The target is a toxin of the PemK/MazF family, part of a type II toxin-antitoxin system in Chryseobacterium.

Target sequence: MSFKRGQIIYHNFILPDKSESDLHPVIILSNESVTDICEMYVGLMITSSDRYAEDLFTFELEEKMILNNKLNKENRFVRLQLIAYFSCKTAQSDVKGTVKDIYMDLILDTQRERVFNEEI

The binder starts as a helical miniprotein of 72 residues: MKKEIEDLTPEQEKQEKEIADLLSEVRKKVRKAKSPKYRKERNKILALFVRSDYSEYDKIEKRLKKLLKKLS

In silico complex, binder last:
């Protein structure tokens, strides 16, 4: 199956300090070619925890940004530094919303500035 | 209640895209200028745009155009 940039899906994520897997929403960053060629996708984890809401590496999603939003409103804190890759074989196919392209560009630009740039 | 305020008109969607395009251009120019002052203003506009609704888009667009003019 193929995933498009901006789609939000749930994926099991095993936390390093805990043995249990947690289901997390993930915003897909990668384009369809990554899915089609490598059977994986690259994404950013979304959390409902507001402990990091004011931190430099958190991007807060607003309802205006998401088309067909089926996410619980509490799941809105994108952790820009928590990049992960996932196998498409274990991905859930139920898309919980799609972030509009203009906001995906904004998220990626913000990530580049806050996480990857050596200068702000 | 929450349902009635969600949809943008085509005109509002067009303005939203124009703001996003302006912001992208501002980000490129601020990076090139390496100016803390302009970086701070860009960040303020970004925060405003993210949290705003359409009623603030005219203000945001005006502010971005003003900053872009200063950067040229």
């Amino acid at each position: 199956m193929s995933f498009k940039r901006g789609q939000i899906i749930y994926h099991n994520f095993i936390l390093p300090d805990k043995s249990e897997s947690d289901l997390h929403p993930v915003i897909i960053l990668s384009n369809e070619s990554v899915t089609d060629i490598c059977e994986m996708y690259v994404g950013l984890m979304i959390t409902s925890s507001d402990r990091y809401a004011e931190d430099l590496f958190t991007f807060e999603l607003e309802e205006k940004m998401i088309l067909n939003n089926k996410l619980n409103k509490e799941n809105r804190f994108v952790r820009l530094q928590l990049i992960a890759y996932f196998s498409c074989k274990t991905a859930q196919s139920d898309v919980k919303g799609t972030v509009k392209d203009i906001y995906m560009d904004l998220i990626l630009d913000t990530q580049r500035e806050r996480v990857f740039n050596e200068e702000i | 209640m929450k349902k009635e305020i969600e949809d943008l008109t085509p005109e509002q969607e067009k303005q939203e895209k124009e703001i996003a395009d302006l912001l992208s251009e501002v980000r490129k120019k601020v990076r090139k200028a390496k100016s803390p002052k302009y970086r701070k203003e860009r960040n303020k506009i970004l925060a405003l745009f993210v949290r705003s609704d359409y009623s603030e888009y005219d203000k945001i667009e005006k502010r971005l155009k003003k900053l872009l003019k200063k950067l040229s």

The site on the target has a nonpolar patch, made of F59, M65, I102, Y103 and L106, along with charged residues: acidic E60, D109 and E113, and basic K64 and K100. The binder meets it mainly through its first two helices. Every structure and outcome here is computed, and none is measured. Each round makes one or more substitutions in the best design so far, the incumbent, and is judged against it. Substitutions always refer to the binder.

Round 1 is E16R. In its presence, predicted binding appears greatly diminished. In the starting design, this helix 1 glutamate forms a salt bridge with target K100, lies against I102 and Y103, and hydrogen bonds to Y103. The arginine variant has no reliable modelled placement, so its contacts are unknown. A reasonable inference is that a positive charge beside K100 turns attraction into repulsion.

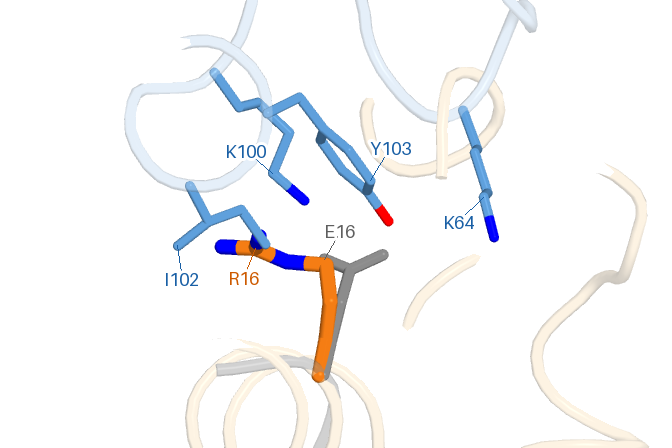
E16R laid onto the earlier design's pose, with the old side chain in gray, the new one in orange, and target K64, K100, I102 and Y103 in blue. In every panel, a dashed line is a polar contact in that particular model; the text counts only contacts that most of the models share.

Round 2 tries R39E, following which the target is predicted to be bound less well. The helix 2 arginine rests against target I120 and hydrogen bonds to its backbone. Glutamate gives up that hold and sits near target E113, where the like charges probably repel. Binder R27 also loses its contact with target T110, although binder K17 gains one with I102. The starting design stays.

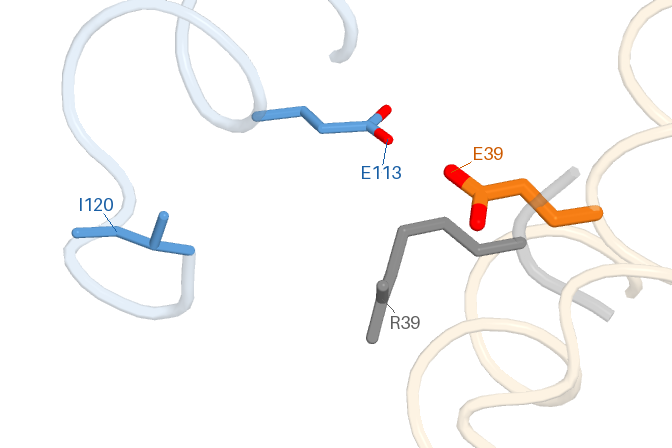
R39E, shown with target E113 and I120.

Round 3 combines E16L/R27H/R31Y/R42I. Modelled with the target, this variant seems a far weaker binder. It removes the side chains that pair with target K100 (binder E16) and target E113 (binder R27 and R42), and no trustworthy complex emerges. Losing those salt bridges plausibly outweighs any relief from taking binder R31's charge away from target R112, but the blame cannot be divided.

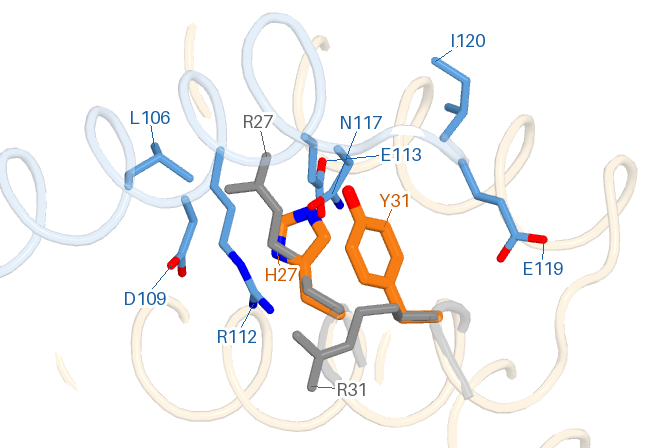
R27H and R31Y laid onto the earlier design's pose, near target D109, R112, E113 and N117.

Round 4 makes the single substitution R42K, for which we'd expect stronger binding than the incumbent's. Arginine and lysine both form a salt bridge from helix 2 to target E113, so the contacts don't explain the gain. Lysine's smaller charged tip may simply fit this spot more comfortably. R42K is carried forward.

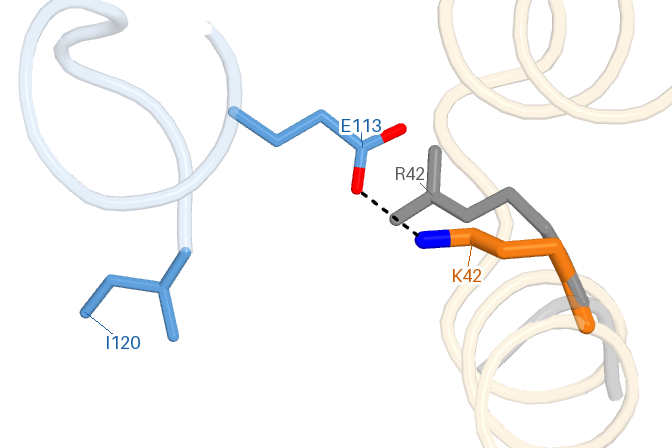
R42K beside target E113 and I120.

Round 5 brings E4P/I5A/V50I, after which the binder is predicted to bind tighter. In the N-terminal loop, neither E4 nor I5 has a lasting contact with the target. Now P4 grazes target E63 and K64, while A5 settles against K64 and L67. Neighbouring binder E6 gains contact with target L67 and a hydrogen bond to the N68 backbone. Proline's rigidity and alanine's small size may help the loop lie close to the surface.

On helix 2, I50 covers target F59 and M65 as valine did, with a little more nonpolar bulk. Elsewhere, binder Y57 gains a hydrogen bond to target Y103, and binder R31 loses one to target N117. No single substitution can claim the credit, and all three join the incumbent.

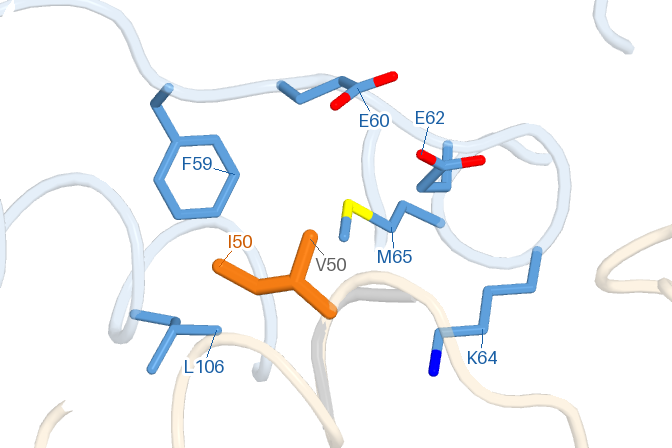
V50I among target F59, E60, M65 and L106.

Round 6 tests K3A/E6Q/K42G/L46I. In this variant, the computed association with the target is weaker. Glycine cannot keep K42's salt bridge to target E113, and it tends to destabilize helices. I46 only skims target L106, where leucine sat snugly. Q6 gives up the hold on target L67 and the hydrogen bond to N68, while position 3 is peripheral before and after. Binder A5 also slips off L67. New contacts from binder R27 and I50 to target L106 apparently fail to compensate, and the variant is dropped.

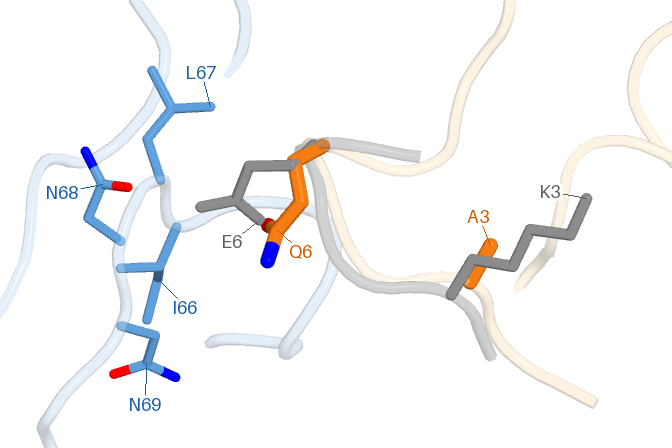
E6Q and K3A alongside target I66, L67, N68 and N69.

Round 7 is K17Y/R31E/K34H/R51M. With these present, predicted binding appears sharply diminished. Binder K17 and R31 make only glancing contact in the incumbent, but K34 forms a salt bridge with target E119, and R51 forms one with target E60. The variant cannot be placed on the target with confidence. Stripping so much positive charge from a binder facing acidic residues is a plausible cause, though no substitution is tested alone.

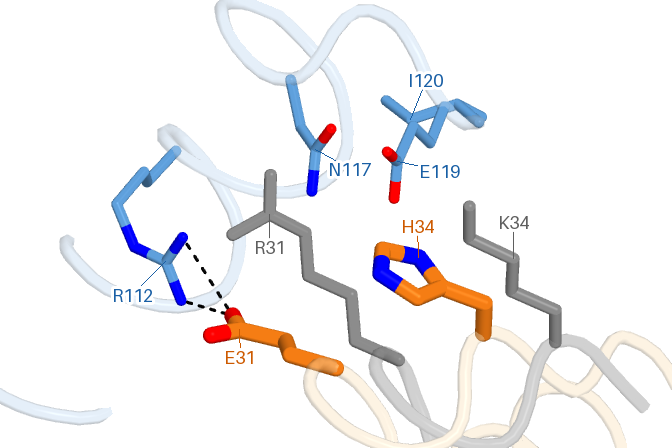
R31E and K34H, with target R112, N117, E119 and I120.

Round 8 introduces K3R/A5F/I50F. Following these changes, the target is expected to be bound far less well. Neither R3 nor F5 keeps a steady contact, and binder E6 lets go of target L67 and N68. F50 retains target F59 and M65 and reaches on to Y103 and L106, but binder L46 loses its own place against L106. The rings may be too bulky, dislodging the loop and crowding the nonpolar patch. A side chain can touch more of the target while the design as a whole fares worse.

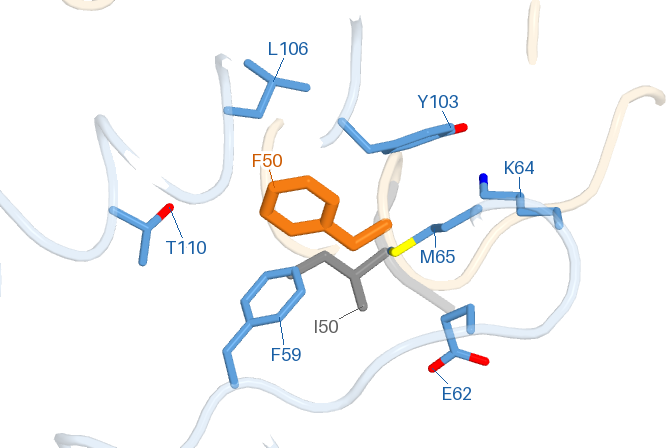
I50F, surrounded by target F59, M65, Y103 and L106.

Round 9 makes K2R/R39K/N43D/A47K, and the modelled variant is seemingly a stronger binder. At position 2, lysine's salt bridge to target E62 gives way to an arginine that lies along E63 and pairs with its charge. K39 has a lighter touch on target I120 than arginine had. Positions 43 and 47 previously made no steady contact; now K47 brushes target E54, and D43 sits near the like charge of E113. These mixed changes don't clearly explain the gain. All four substitutions are carried forward.

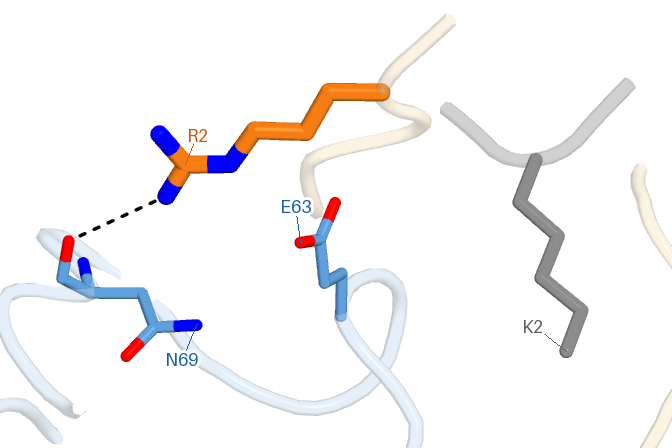
K2R near target E63 and N69, with the old binder laid onto the new pose.

Round 10 tries E6H/L23D/I50V, for which we'd expect weaker binding than the new incumbent's. H6 loses the hydrogen bond to target N68 and scarcely reaches L67. On helix 1, L23 rests against target L106, whereas D23 hardly meets it, and a carboxylate is a poor partner for leucine. V50 keeps the same target neighbours as isoleucine: F59, E60 and M65. The contacts therefore point toward positions 6 and 23, without clearing position 50.

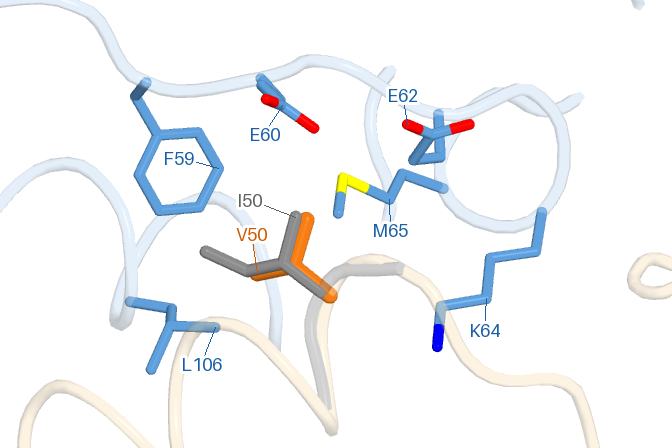
I50V, shown with target F59, E60, M65 and L106.

Round 11 is S24I together with K14A and K34G. After these substitutions, the binder is predicted to bind about as before. Positions 14 and 34 have no steady target contact in either design. S24 only grazes target D109, while I24 lies against D105, L106 and D109. Binder R27 gains a salt bridge to target D109 but also comes near the positive R114, so gains and costs may cancel. The incumbent stays.

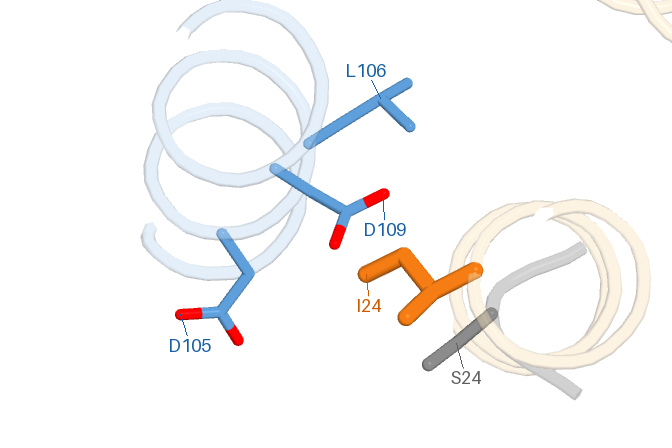
S24I facing target D105, L106 and D109.

Round 12 tests K17V/R27T/I50F. In this variant, the modelled hold on the target is much weaker. Position 17 stays at the edge of target I102. R27 lies across target D109 and T110, hydrogen bonds to T110 and forms a salt bridge with E113, whereas the short threonine just brushes D109 and E113. F50 again spreads onto target Y103 and L106, this time as binder R51 loses its salt bridge to E60 and binder S52 loses a hydrogen bond to K64. Both F50 variants fare badly, which suggests crowding, though both carry other substitutions.

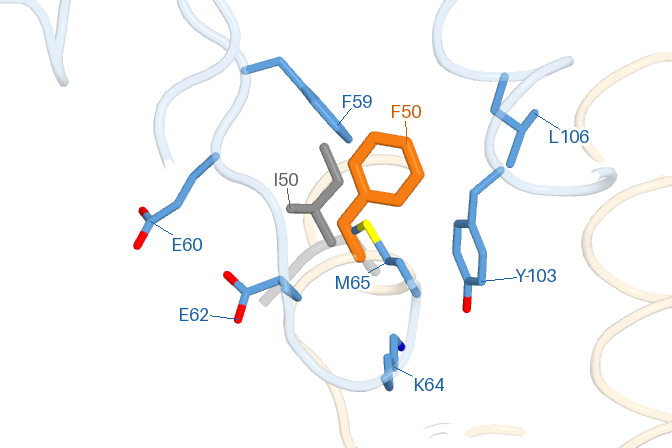
I50F, with target F59, E60, K64, M65, Y103 and L106.

Round 13 combines R2L/E6Q/R27M/K47H. In their presence, computed binding appears greatly reduced. L2 and Q6 lose the loop's contacts with target E63, L67 and N68, and H47 no longer reaches E54. M27 still lies against target D109, but lacks arginine's hydrogen bond to T110 and salt bridge to E113. Length alone seems insufficient there. Binder S24 and K39 pick up polar contacts with target D109 and E113 respectively, without rescuing the design.

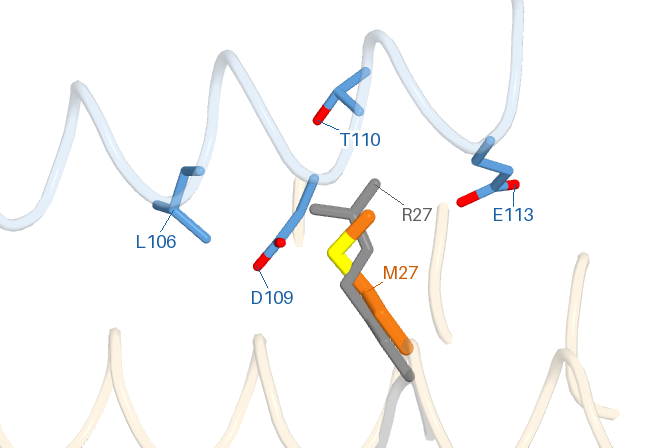
R27M beside target L106, D109, T110 and E113.

Round 14 brings A5L/S24R/K39M, following which the target is predicted to be bound about as well as by the incumbent. L5 moves to target E63 from alanine's seat on K64 and L67, and binder E6 loses L67 and N68. Binder A20 also leaves target I102. In return, R24 meets target D105 and forms a salt bridge with D109, M39 shifts from I120 to E113, and binder D43 pairs with target R114. This looks like an even trade, and the substitutions are not kept.

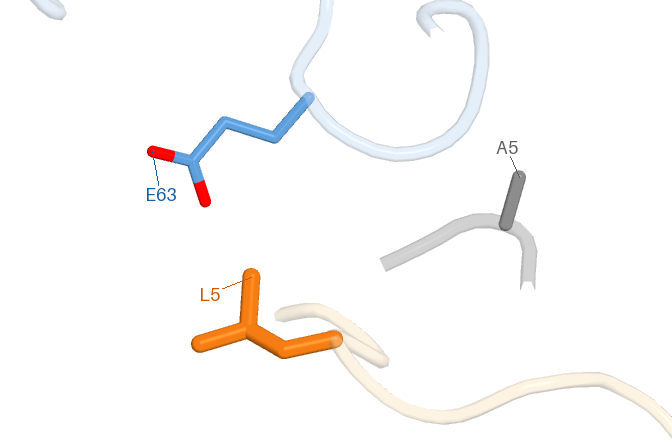
A5L near target E63, with the old binder laid onto the new pose.

Round 15 is the reversion R2K. Modelled in complex, this variant seems much the same as a binder. Lysine returns to its salt bridge with target E62, giving up arginine's contact with E63. Either positive residue apparently serves, which suggests that K2R alone does not account for the gain in round 9. The incumbent keeps R2.

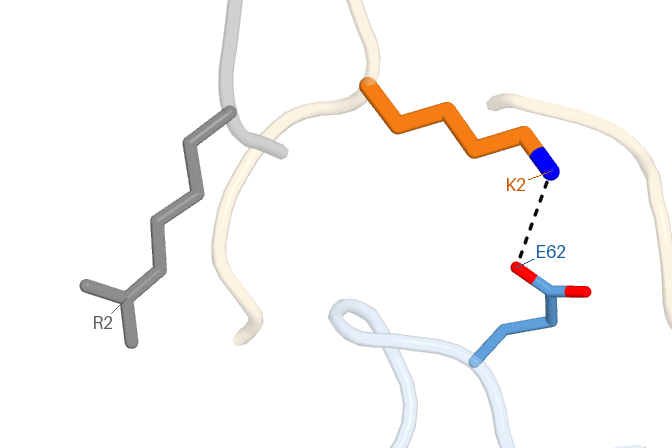
R2K near target E62, with the old binder laid onto the new pose.

Round 16 tries E16K, for which we'd expect far weaker binding. As with arginine in round 1, there is no dependable pose to inspect. Lysine cannot replace glutamate's salt bridge to target K100 or accept a hydrogen bond from Y103. Two separate single substitutions now suggest that positive charge is badly suited to this position.

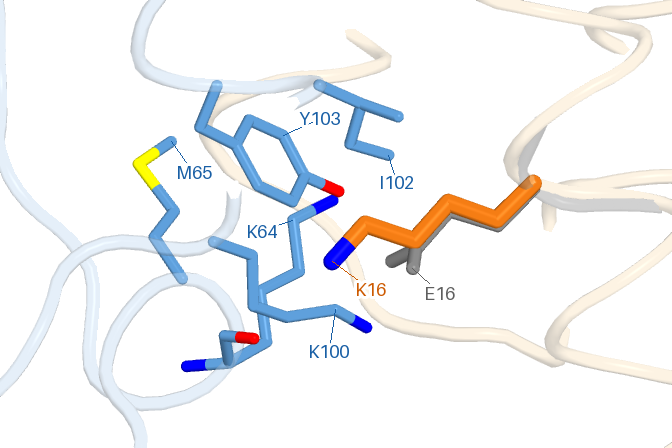
E16K laid onto the earlier design's pose, among target K64, M65, K100, I102 and Y103.

The best design overall is the one from round 9, which carries K2R/E4P/I5A/R39K/R42K/N43D/A47K/V50I relative to the start. It is predicted to bind far better than the starting design, with a confidently modelled interface.

Final sequence: MRKPAEDLTPEQEKQEKEIADLLSEVRKKVRKAKSPKYKKEKDKILKLFIRSDYSEYDKIEKRLKKLLKKLS

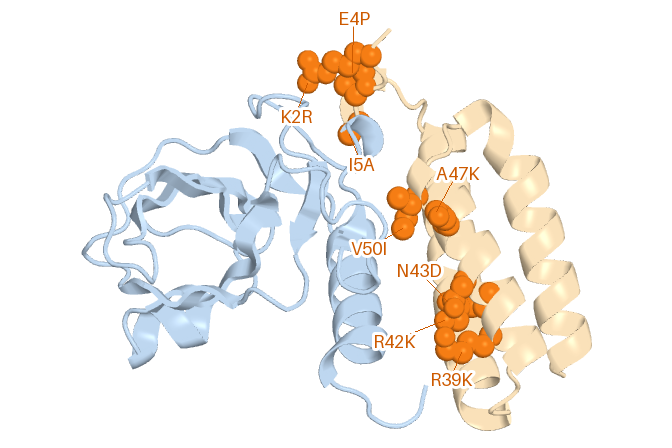
The whole final complex, with the target in pale blue, the binder in pale orange, and side chains that differ from the start as orange spheres.

The predictions favor a binder that covers the target's nonpolar patch and matches the charges around it. The clearest case is glutamate at binder position 16, facing target K100 and Y103. Target E113 is met by binder R27 and K42, with lysine preferred to arginine at 42, and target E60 by binder R51. The support for R27 and R51 comes only from combined substitutions.

For the patch itself, the favored binder side chains are A20 against target I102, L23 and L46 against L106, F49 against Y103 and L106, and a medium-sized branched residue such as I50 against F59 and M65. Binder F49, S52 and Y57 hold target K64 through hydrogen bonds. In the N-terminal loop, P4, a small A5 and E6 accompany a close fit along target K64, L67 and N68, though contacts elsewhere may make up for losing it. Either lysine or arginine suits position 2.

The predictions argue against positive charge at binder position 16 and negative charge at 39. Less directly, they also disfavor phenylalanine at 5 or 50, aspartate at 23, and uncharged replacements at 27, 42 and 51.